Designing a minibinder against a C40 family peptidase from Lactobacillaceae

Target sequence: MNGQNRYFNHSGNEVVNATFSFNGQDYYADGNGFVSNRADNTVKKIVNVLYSEIGKPYVWGATGPYAFDCSGLVQYAYAQAGVSLPRVTYQQENAGFAVSLSNLKSGDLLFWGARGNSYHVAVYIGNWQMIEAPYPGASVHVASLNGWTPNFAVRVL

Starting binder: DRLRAFLEWVIEVLAQELDDEDIRRFRQQLKWYVLRGSADYIRENNVSPEEAEELAELVRVLLRIIESPGFDDIVRALSRAVRAAVRAAQ

Backbone model:
């Protein structure tokens, strides 16, 4: 049945309770032999953190846990999953590699503004949606990219 | 309430000593608010197409001002004035 993969090494033995690399990516096989991508698991943690912060206020200069600005929210969510990012938006542009807006994946960083001079950042969560800390007077929330399309995107993981 | 929070933020920033990086971040947050805050206002308040066009024109004018070569000097002058007013009130 689809939804869980298994991995067999060159000797034909199923890998369990172990990490392994395949095509330049790291995977984990659990005790039942079910395989998951380690980057995808980290992204799930980041997104779960982002959902838990919905409703908290935007505060300029804030990095959590009680309030956030745009890049502070991104930095906080990634840090909770063990990934260190720079503090400000135009530095976060360099935390990964460029990805097309047609190939976004959950966890991708979305930027508004010119490269090197972005003025807003948010995290893509799938279904053409993002979570962001938008501006003073508003709170962390889910928003559609249909209402506001980013200029470029970066994949950290 | 959102406009009030924005104006309070502007005053709080201007009341600080601002280095070049502070002004850069302030300019960028202003650009974001003008663009995104106005779009959110139109959506949330069911403004007419005519009112939306008028607001869009105002947004374009504000962005030209924010991106003008003299904007940083204006911010510094306003910050000096605000800080002087705060000091005089102490």
């Amino acid at each position: 049945m689809n939804g869980q993969n298994r991995y067999f090494n060159h000797s034909g033995n199923e890998v369990v309770n172990a990490t392994f690399s395949f095509n330049g990516q790291d995977y984990y096989a659990d005790g039942n032999g079910f395989v998951s991508n380690r980057a995808d698991n980290t992204v799930k943690k980041i997104v779960n953190v982002l959902y838990s912060e919905i409703g908290k206020p935007y505060v300029w200069g804030a990095t959590g846990p009680y309030a956030f600005d745009c890049s502070g929210l991104v930095q906080y969510a990634y840090a909770q999953a063990g990934v260190s990012l720079p503090r400000v938006t135009y530095q976060q542009e360099n935390a990964g590699f460029a990805v097309s807006l047609s190939n976004l994946k959950s966890g991708d960083l979305l930027f508004w503004g010119a490269r090197g001079n972005s003025y807003h950042v948010a995290v893509y969560i799938g279904n053409w949606q993002m979570i962001e800390a938008p501006y003073p007077g508003a709170s962390v929330h889910v928003a559609s990219l249909n209402g506001w399309t980013p200029n470029f995107a970066v994949r950290v993981l | 309430d959102r406009l009030r929070a924005f104006l309070e933020w502007v005053i709080e920033v201007l009341a600080q000593e601002l280095d070049d990086e502070d002004i850069r971040r302030f300019r960028q947050q202003l650009k974001w608010y003008v663009l995104r805050g106005s779009a959110d206002y139109i959506r949330e308040n069911n403004v007419s197409p005519e009112e939306a066009e008028e607001l869009a024109e105002l947004v374009r004018v504000l962005l030209r001002i924010i991106e003008s070569p003299g904007f940083d000097d204006i911010v510094r002058a306003l910050s000096r004035a605000v800080r002087a007013a705060v000091r005089a009130a102490q």

All structures and outcomes here are model predictions, and none comes from an experiment.

1. The first round tries R2L/R25F/R36Q. Binder Arg2 hydrogen-bonds to target Tyr135, while binder Arg25 and Arg36 form salt bridges with target Asp69 and Glu132, respectively. Predicted binding is far weaker, and the starting design remains the current lead. The variant has no reliable placement on the target. Losing the charge pairs is a plausible cause, though no single change can be blamed.

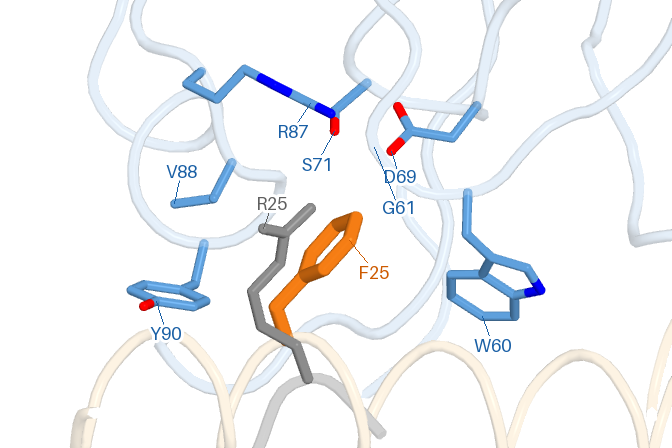
R25F near target Trp60, Asp69 and Val88, with the old side chain gray, the new one orange and target residues blue. In every panel, a dashed line is a polar contact in that particular model; a bond that most other predictions lack is treated as absent in the text.

2. Next is R25D/W32G/R60E. Binder Arg25 pairs with target Asp69, binder Trp32 lies among target Trp112, Tyr119, His120, Tyr135 and Trp148, and binder Arg60 makes no lasting contact. Predicted binding is about the same, so the changes are not kept. The new Asp25 hydrogen-bonds to target Trp60 but sits near negatively charged Asp69, and binder Gly32 only grazes target Tyr119. Binder Gln29 gains a hydrogen bond to target Asp69, which may offset some losses.

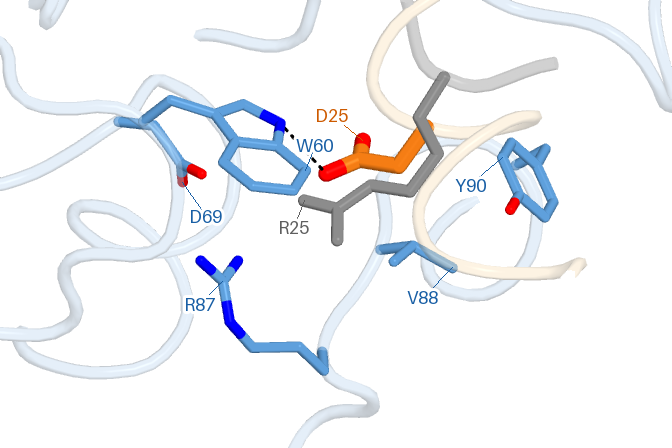
R25D beside target Trp60, Asp69 and Arg87.

3. This round makes E21K/R24Q/G37D. Binder Glu21 hydrogen-bonds to target Tyr90, and binder Arg24 rests on that ring while bonding to target Asn117 and the Gly116 backbone. Binder Gly37 has no regular partner. The variant is predicted to bind far worse and is dropped. Its placement is uncertain, perhaps because the polar network around target Tyr90 is disrupted.

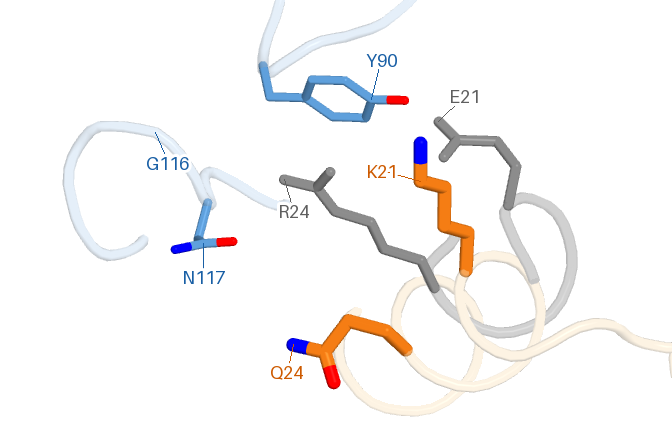
R24Q and E21K with target Tyr90, Gly116 and Asn117.

4. The changes are W9Q/W32G/R43A/E51R. Binder Trp9 lies against target Trp60 and Pro136, binder Trp32 occupies the aromatic patch around target His120, and binder Arg43 and Glu51 make no persistent contact. Predicted binding is stronger, and this becomes the current lead. The new Gln9 hydrogen-bonds to the target backbone at Tyr58 and Trp60, and binder Ala5 and Phe6 join it against target Pro136. Binder Gly32 again just brushes target Tyr119. The smaller amide at position 9 may let the first helix settle closer, but its effect is not isolated.

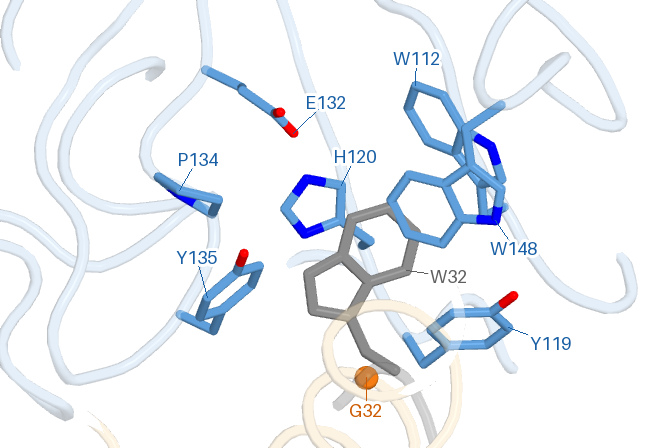
W32G among target Trp112, Tyr119, His120, Tyr135 and Trp148.

5. Q28I/K31R/L35H alters binder residues that all touch target Tyr119. Binder Gln28 also hydrogen-bonds to the target backbone at Asn117 and Ser118. The design is predicted to bind worse and is set aside. Each replacement still meets target Tyr119, and binder Arg31 bonds to target Asn117, but binder Arg24 loses its bond to target Gly116. Isoleucine also cannot supply glutamine's side-chain hydrogen bonds, which probably contributes.

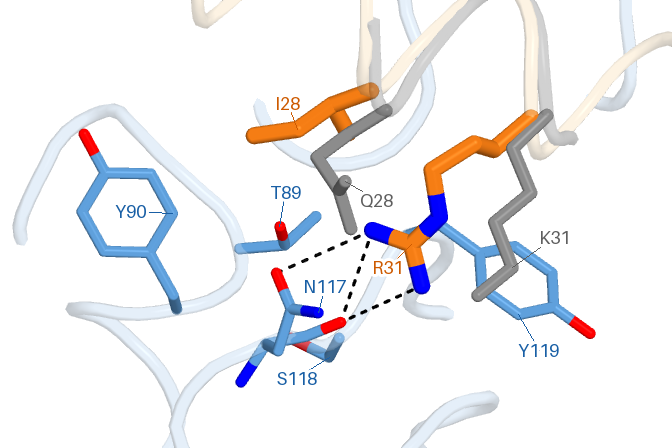
Q28I and K31R alongside target Asn117, Ser118 and Tyr119.

6. The round tests Q9I/E21L/Q29I. Binder Gln9 bonds to the backbone of target Tyr58 and Trp60, binder Glu21 to target Tyr90, and binder Gln29 to target Asp69. Predicted binding is much weaker, and the current lead stands. No dependable complex emerges. The replacements are all hydrocarbon side chains, so missing hydrogen bonds are a likely reason.

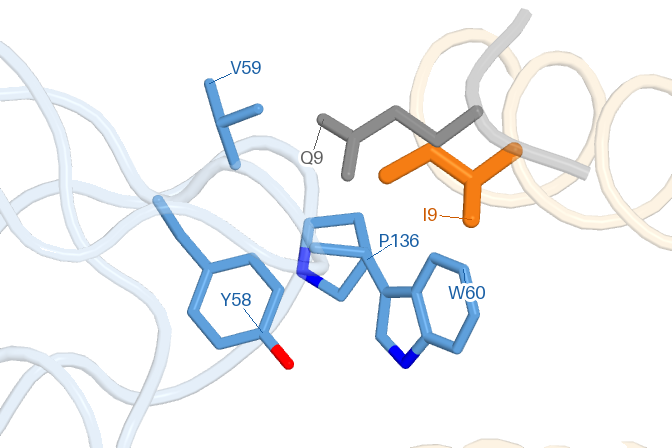
Q9I next to target Tyr58, Trp60 and Pro136.

7. Next comes Q9V/R24I/L35V. Binder Gln9 and Arg24 hydrogen-bond to the target loops containing Trp60 and Asn117, and binder Leu35 leans on target Tyr119. This variant is predicted to bind far worse and is discarded. It cannot be placed with confidence. Valine and isoleucine offer no polar groups and favor helices less than the residues they replace, and either could matter.

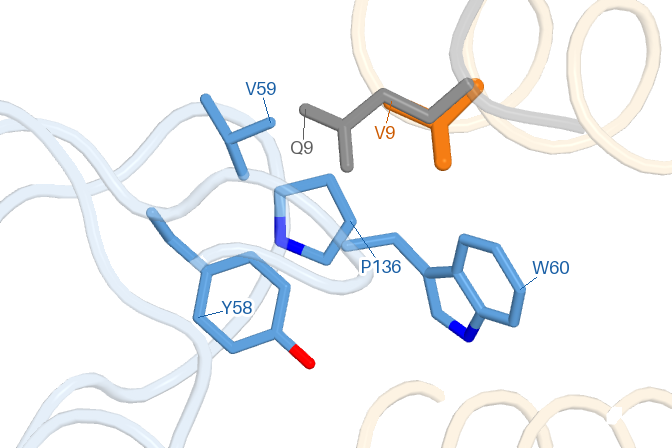
Q9V with target Tyr58, Val59, Trp60 and Pro136.

8. In V10Y/R24I/F26Y, the outgoing binder Val10 and Phe26 touch target Trp60, while binder Arg24 reaches target Tyr90, Gly116 and Asn117. Predicted binding is far weaker, so nothing carries forward. The bound arrangement is unresolved. The tyrosines may crowd target Trp60, although R24I, shared with the previous round, could be enough.

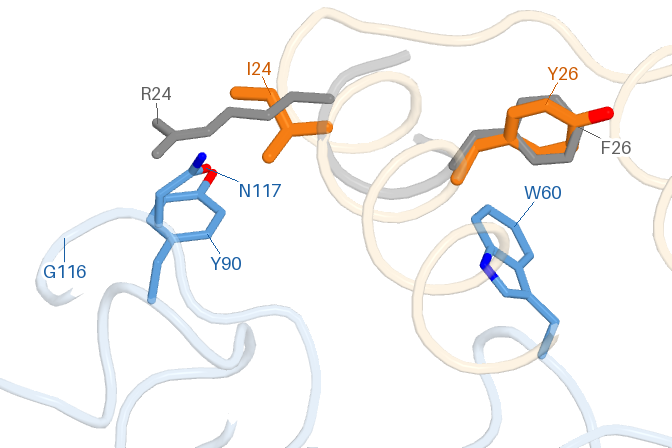
R24I and F26Y near target Trp60, Tyr90 and Asn117.

9. This round applies A5V/F26A/R36V/D40L. Binder Ala5 touches target Pro136, and binder Phe26 touches target Trp60. Binder Arg36 pairs with target Glu132, and binder Asp40 bonds to target Tyr135. The result is predicted to bind much worse, leaving the current lead in place. There is no trustworthy structure, but giving up a salt bridge, hydrogen bonding and aromatic packing together is plausibly costly.

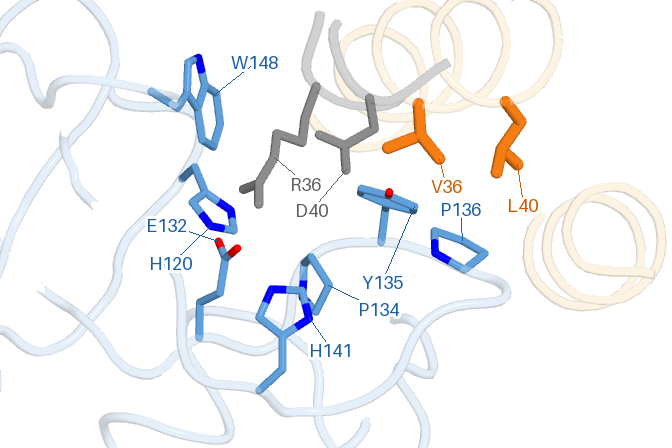
R36V and D40L, laid onto the earlier design's pose, near target Glu132, Tyr135 and Trp148.

10. The changes are L35I/A39V/S68G. Binder Leu35 rests on target Tyr119, while binder Ala39 and Ser68 have no consistent target partner. Predicted binding is stronger, making this the current lead. Binder Ile35 keeps the tyrosine contact, and binder Val39 lightly touches target Gly147 and Trp148. A closer hydrophobic fit is possible, but such small differences do not clearly explain the gain.

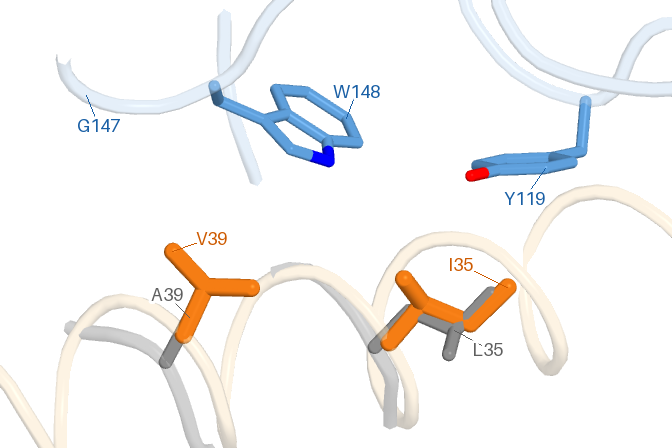
L35I and A39V beside target Tyr119, Gly147 and Trp148.

11. Next is R25D/Q29K/V34F. Binder Arg25 lies on target Trp60 and Val88, near positively charged Arg87. Binder Gln29 hydrogen-bonds to target Tyr58, Trp60 and Asp69, and binder Val34 makes no lasting contact. The design is predicted to bind better and becomes the current lead. Binder Lys29 forms a salt bridge with target Asp69, binder Phe6, Val10 and Phe26 gain packing against target Trp60, and binder Phe34 stays unengaged. These gains seem to outweigh the repulsion of binder Asp25 by target Asp69 and of binder Lys29 by target Arg87.

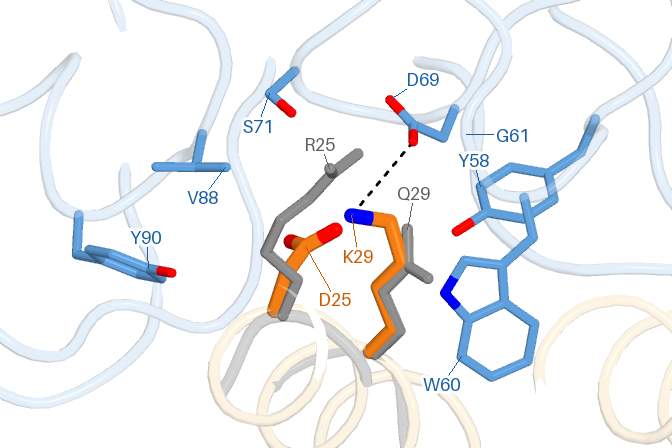
Q29K and R25D with target Tyr58, Trp60, Asp69 and Val88.

12. The round tries V13A/K31R/G32P/I35V. Binder Val13 touches target Trp60, and binder Lys31, Ile35 and, faintly, Gly32 touch target Tyr119. Predicted binding is far weaker, and the changes are dropped. Binder Ala13 scarcely reaches target Trp60, binder Arg31 stays on target Tyr119, and binder Val35 shifts to target Trp148. The new Pro32 meets target Tyr119 and His120, but proline lacks the backbone NH a helix relies on and may distort it.

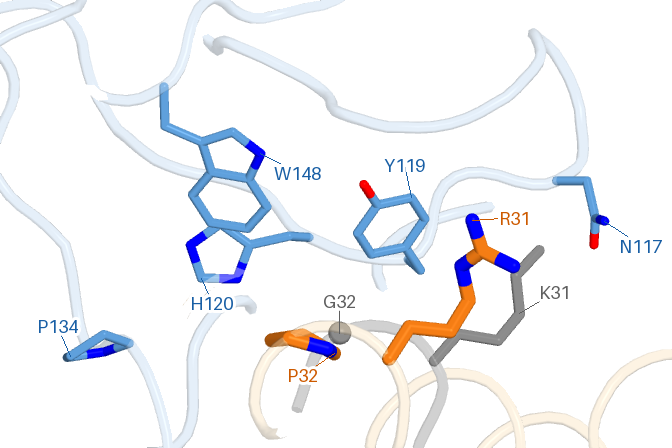
G32P and K31R near target Asn117, Tyr119 and His120.

13. K29T/G32A/E67Y follows. Binder Lys29 pairs with target Asp69, while binder Gly32 and Glu67 skim target Tyr119 and Asn117, respectively. The variant is predicted to bind far worse, so the current lead holds. No convincing placement is found. Removing the salt bridge is the most obvious suspect.

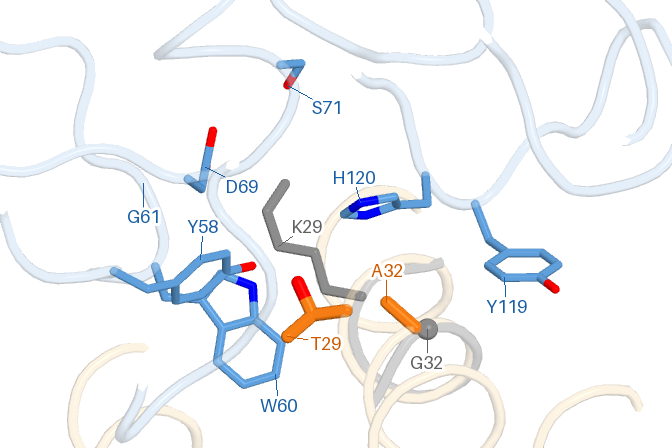
K29T and G32A, laid onto the earlier design's pose, with target Trp60, Asp69 and Tyr119.

14. This round makes E21D/K29G/G32A. Binder Glu21 bonds to target Tyr90, binder Lys29 engages target Trp60 and Asp69, and binder Gly32 grazes target Tyr119. Predicted binding is much weaker, and the variant is not kept. The shorter binder Asp21 loses contact, Gly29 and Ala32 touch the target only lightly, and binder Gln28 leaves target Tyr90 and bonds to Thr89. Losses at target Asp69 and Tyr90 probably combine.

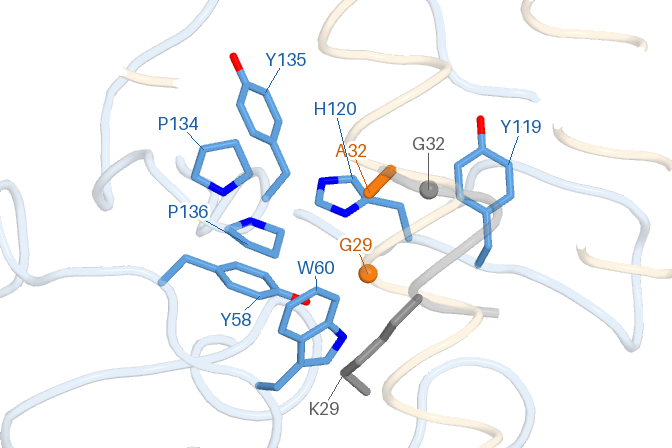
K29G and G32A among target Tyr58, Trp60, Tyr119 and His120.

15. The changes are Q9L/K29L/G32L/R36K. Binder Gln9 bonds to the target backbone, binder Gly32 brushes target Tyr119, and binder Lys29 and Arg36 pair with target Asp69 and Glu132. This design is predicted to bind far worse and is discarded. Binder Leu9 and Leu29 lie against target Trp60 and Pro136, binder Leu32 meets target Tyr119, His120 and Tyr135, and binder Lys36 preserves its salt bridge. The new packing apparently cannot replace the polar bonds at positions 9 and 29, and binder Phe6 and Val10 also come off target Trp60.

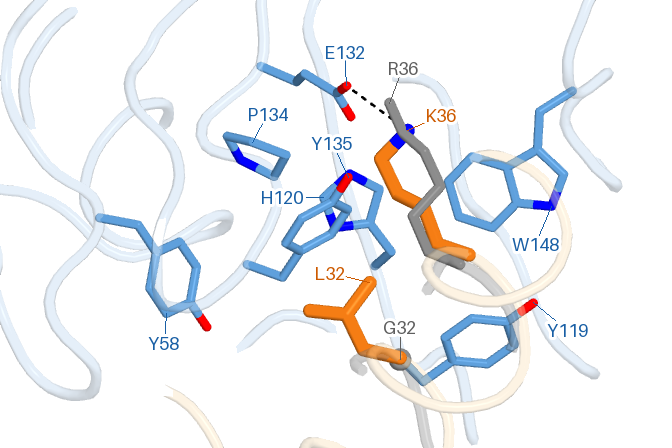
R36K and G32L beside target Tyr119, His120, Glu132 and Tyr135.

The best design comes from round 11 and is predicted to bind far better than the start. It carries W9Q/R25D/Q29K/W32G/V34F/L35I/A39V/R43A/E51R/S68G, and its interface is modelled with confidence.

Final binder: DRLRAFLEQVIEVLAQELDDEDIRDFRQKLKGYFIRGSVDYIAENNVSPERAEELAELVRVLLRIIEGPGFDDIVRALSRAVRAAVRAAQ

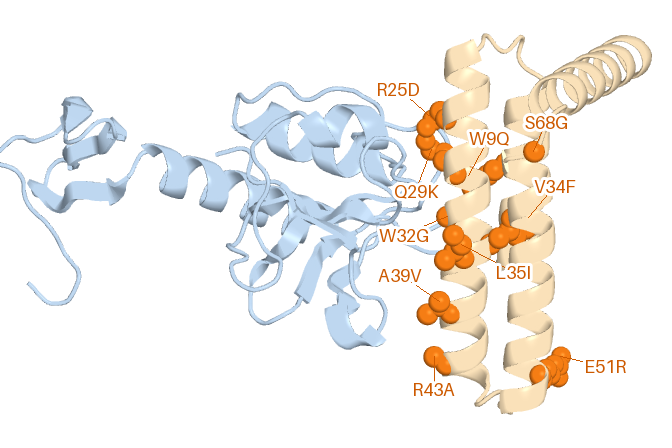
The final complex, with the target pale blue, the binder pale orange and side chains that differ from the start as orange spheres.

The predictions favor hydrophobic packing around target Trp60, supplied by binder Phe6, Val10, Val13, Phe26 and Leu30, together with well-placed polar groups. These include an amide at binder position 9 for the backbone of target Tyr58 and Trp60, and positive charges at binder positions 29 and 36 for target Asp69 and Glu132. The long polar side chains of binder Glu21, Arg24 and Gln28 suit target Tyr90 and the Gly116 to Ser118 loop. Binder Lys31 and Ile35 cover target Tyr119, while binder Arg2 and Asp40 hydrogen-bond to target Tyr135. Binder position 32 can be glycine, despite the original tryptophan's extensive contacts.

Because every round combines several changes, these individual roles are inferences. Taken together, the predictions argue against making the binder's polar anchors hydrophobic, removing its charged partners for target Asp69 and Glu132, disturbing its packing around target Trp60, or putting proline in its second helix.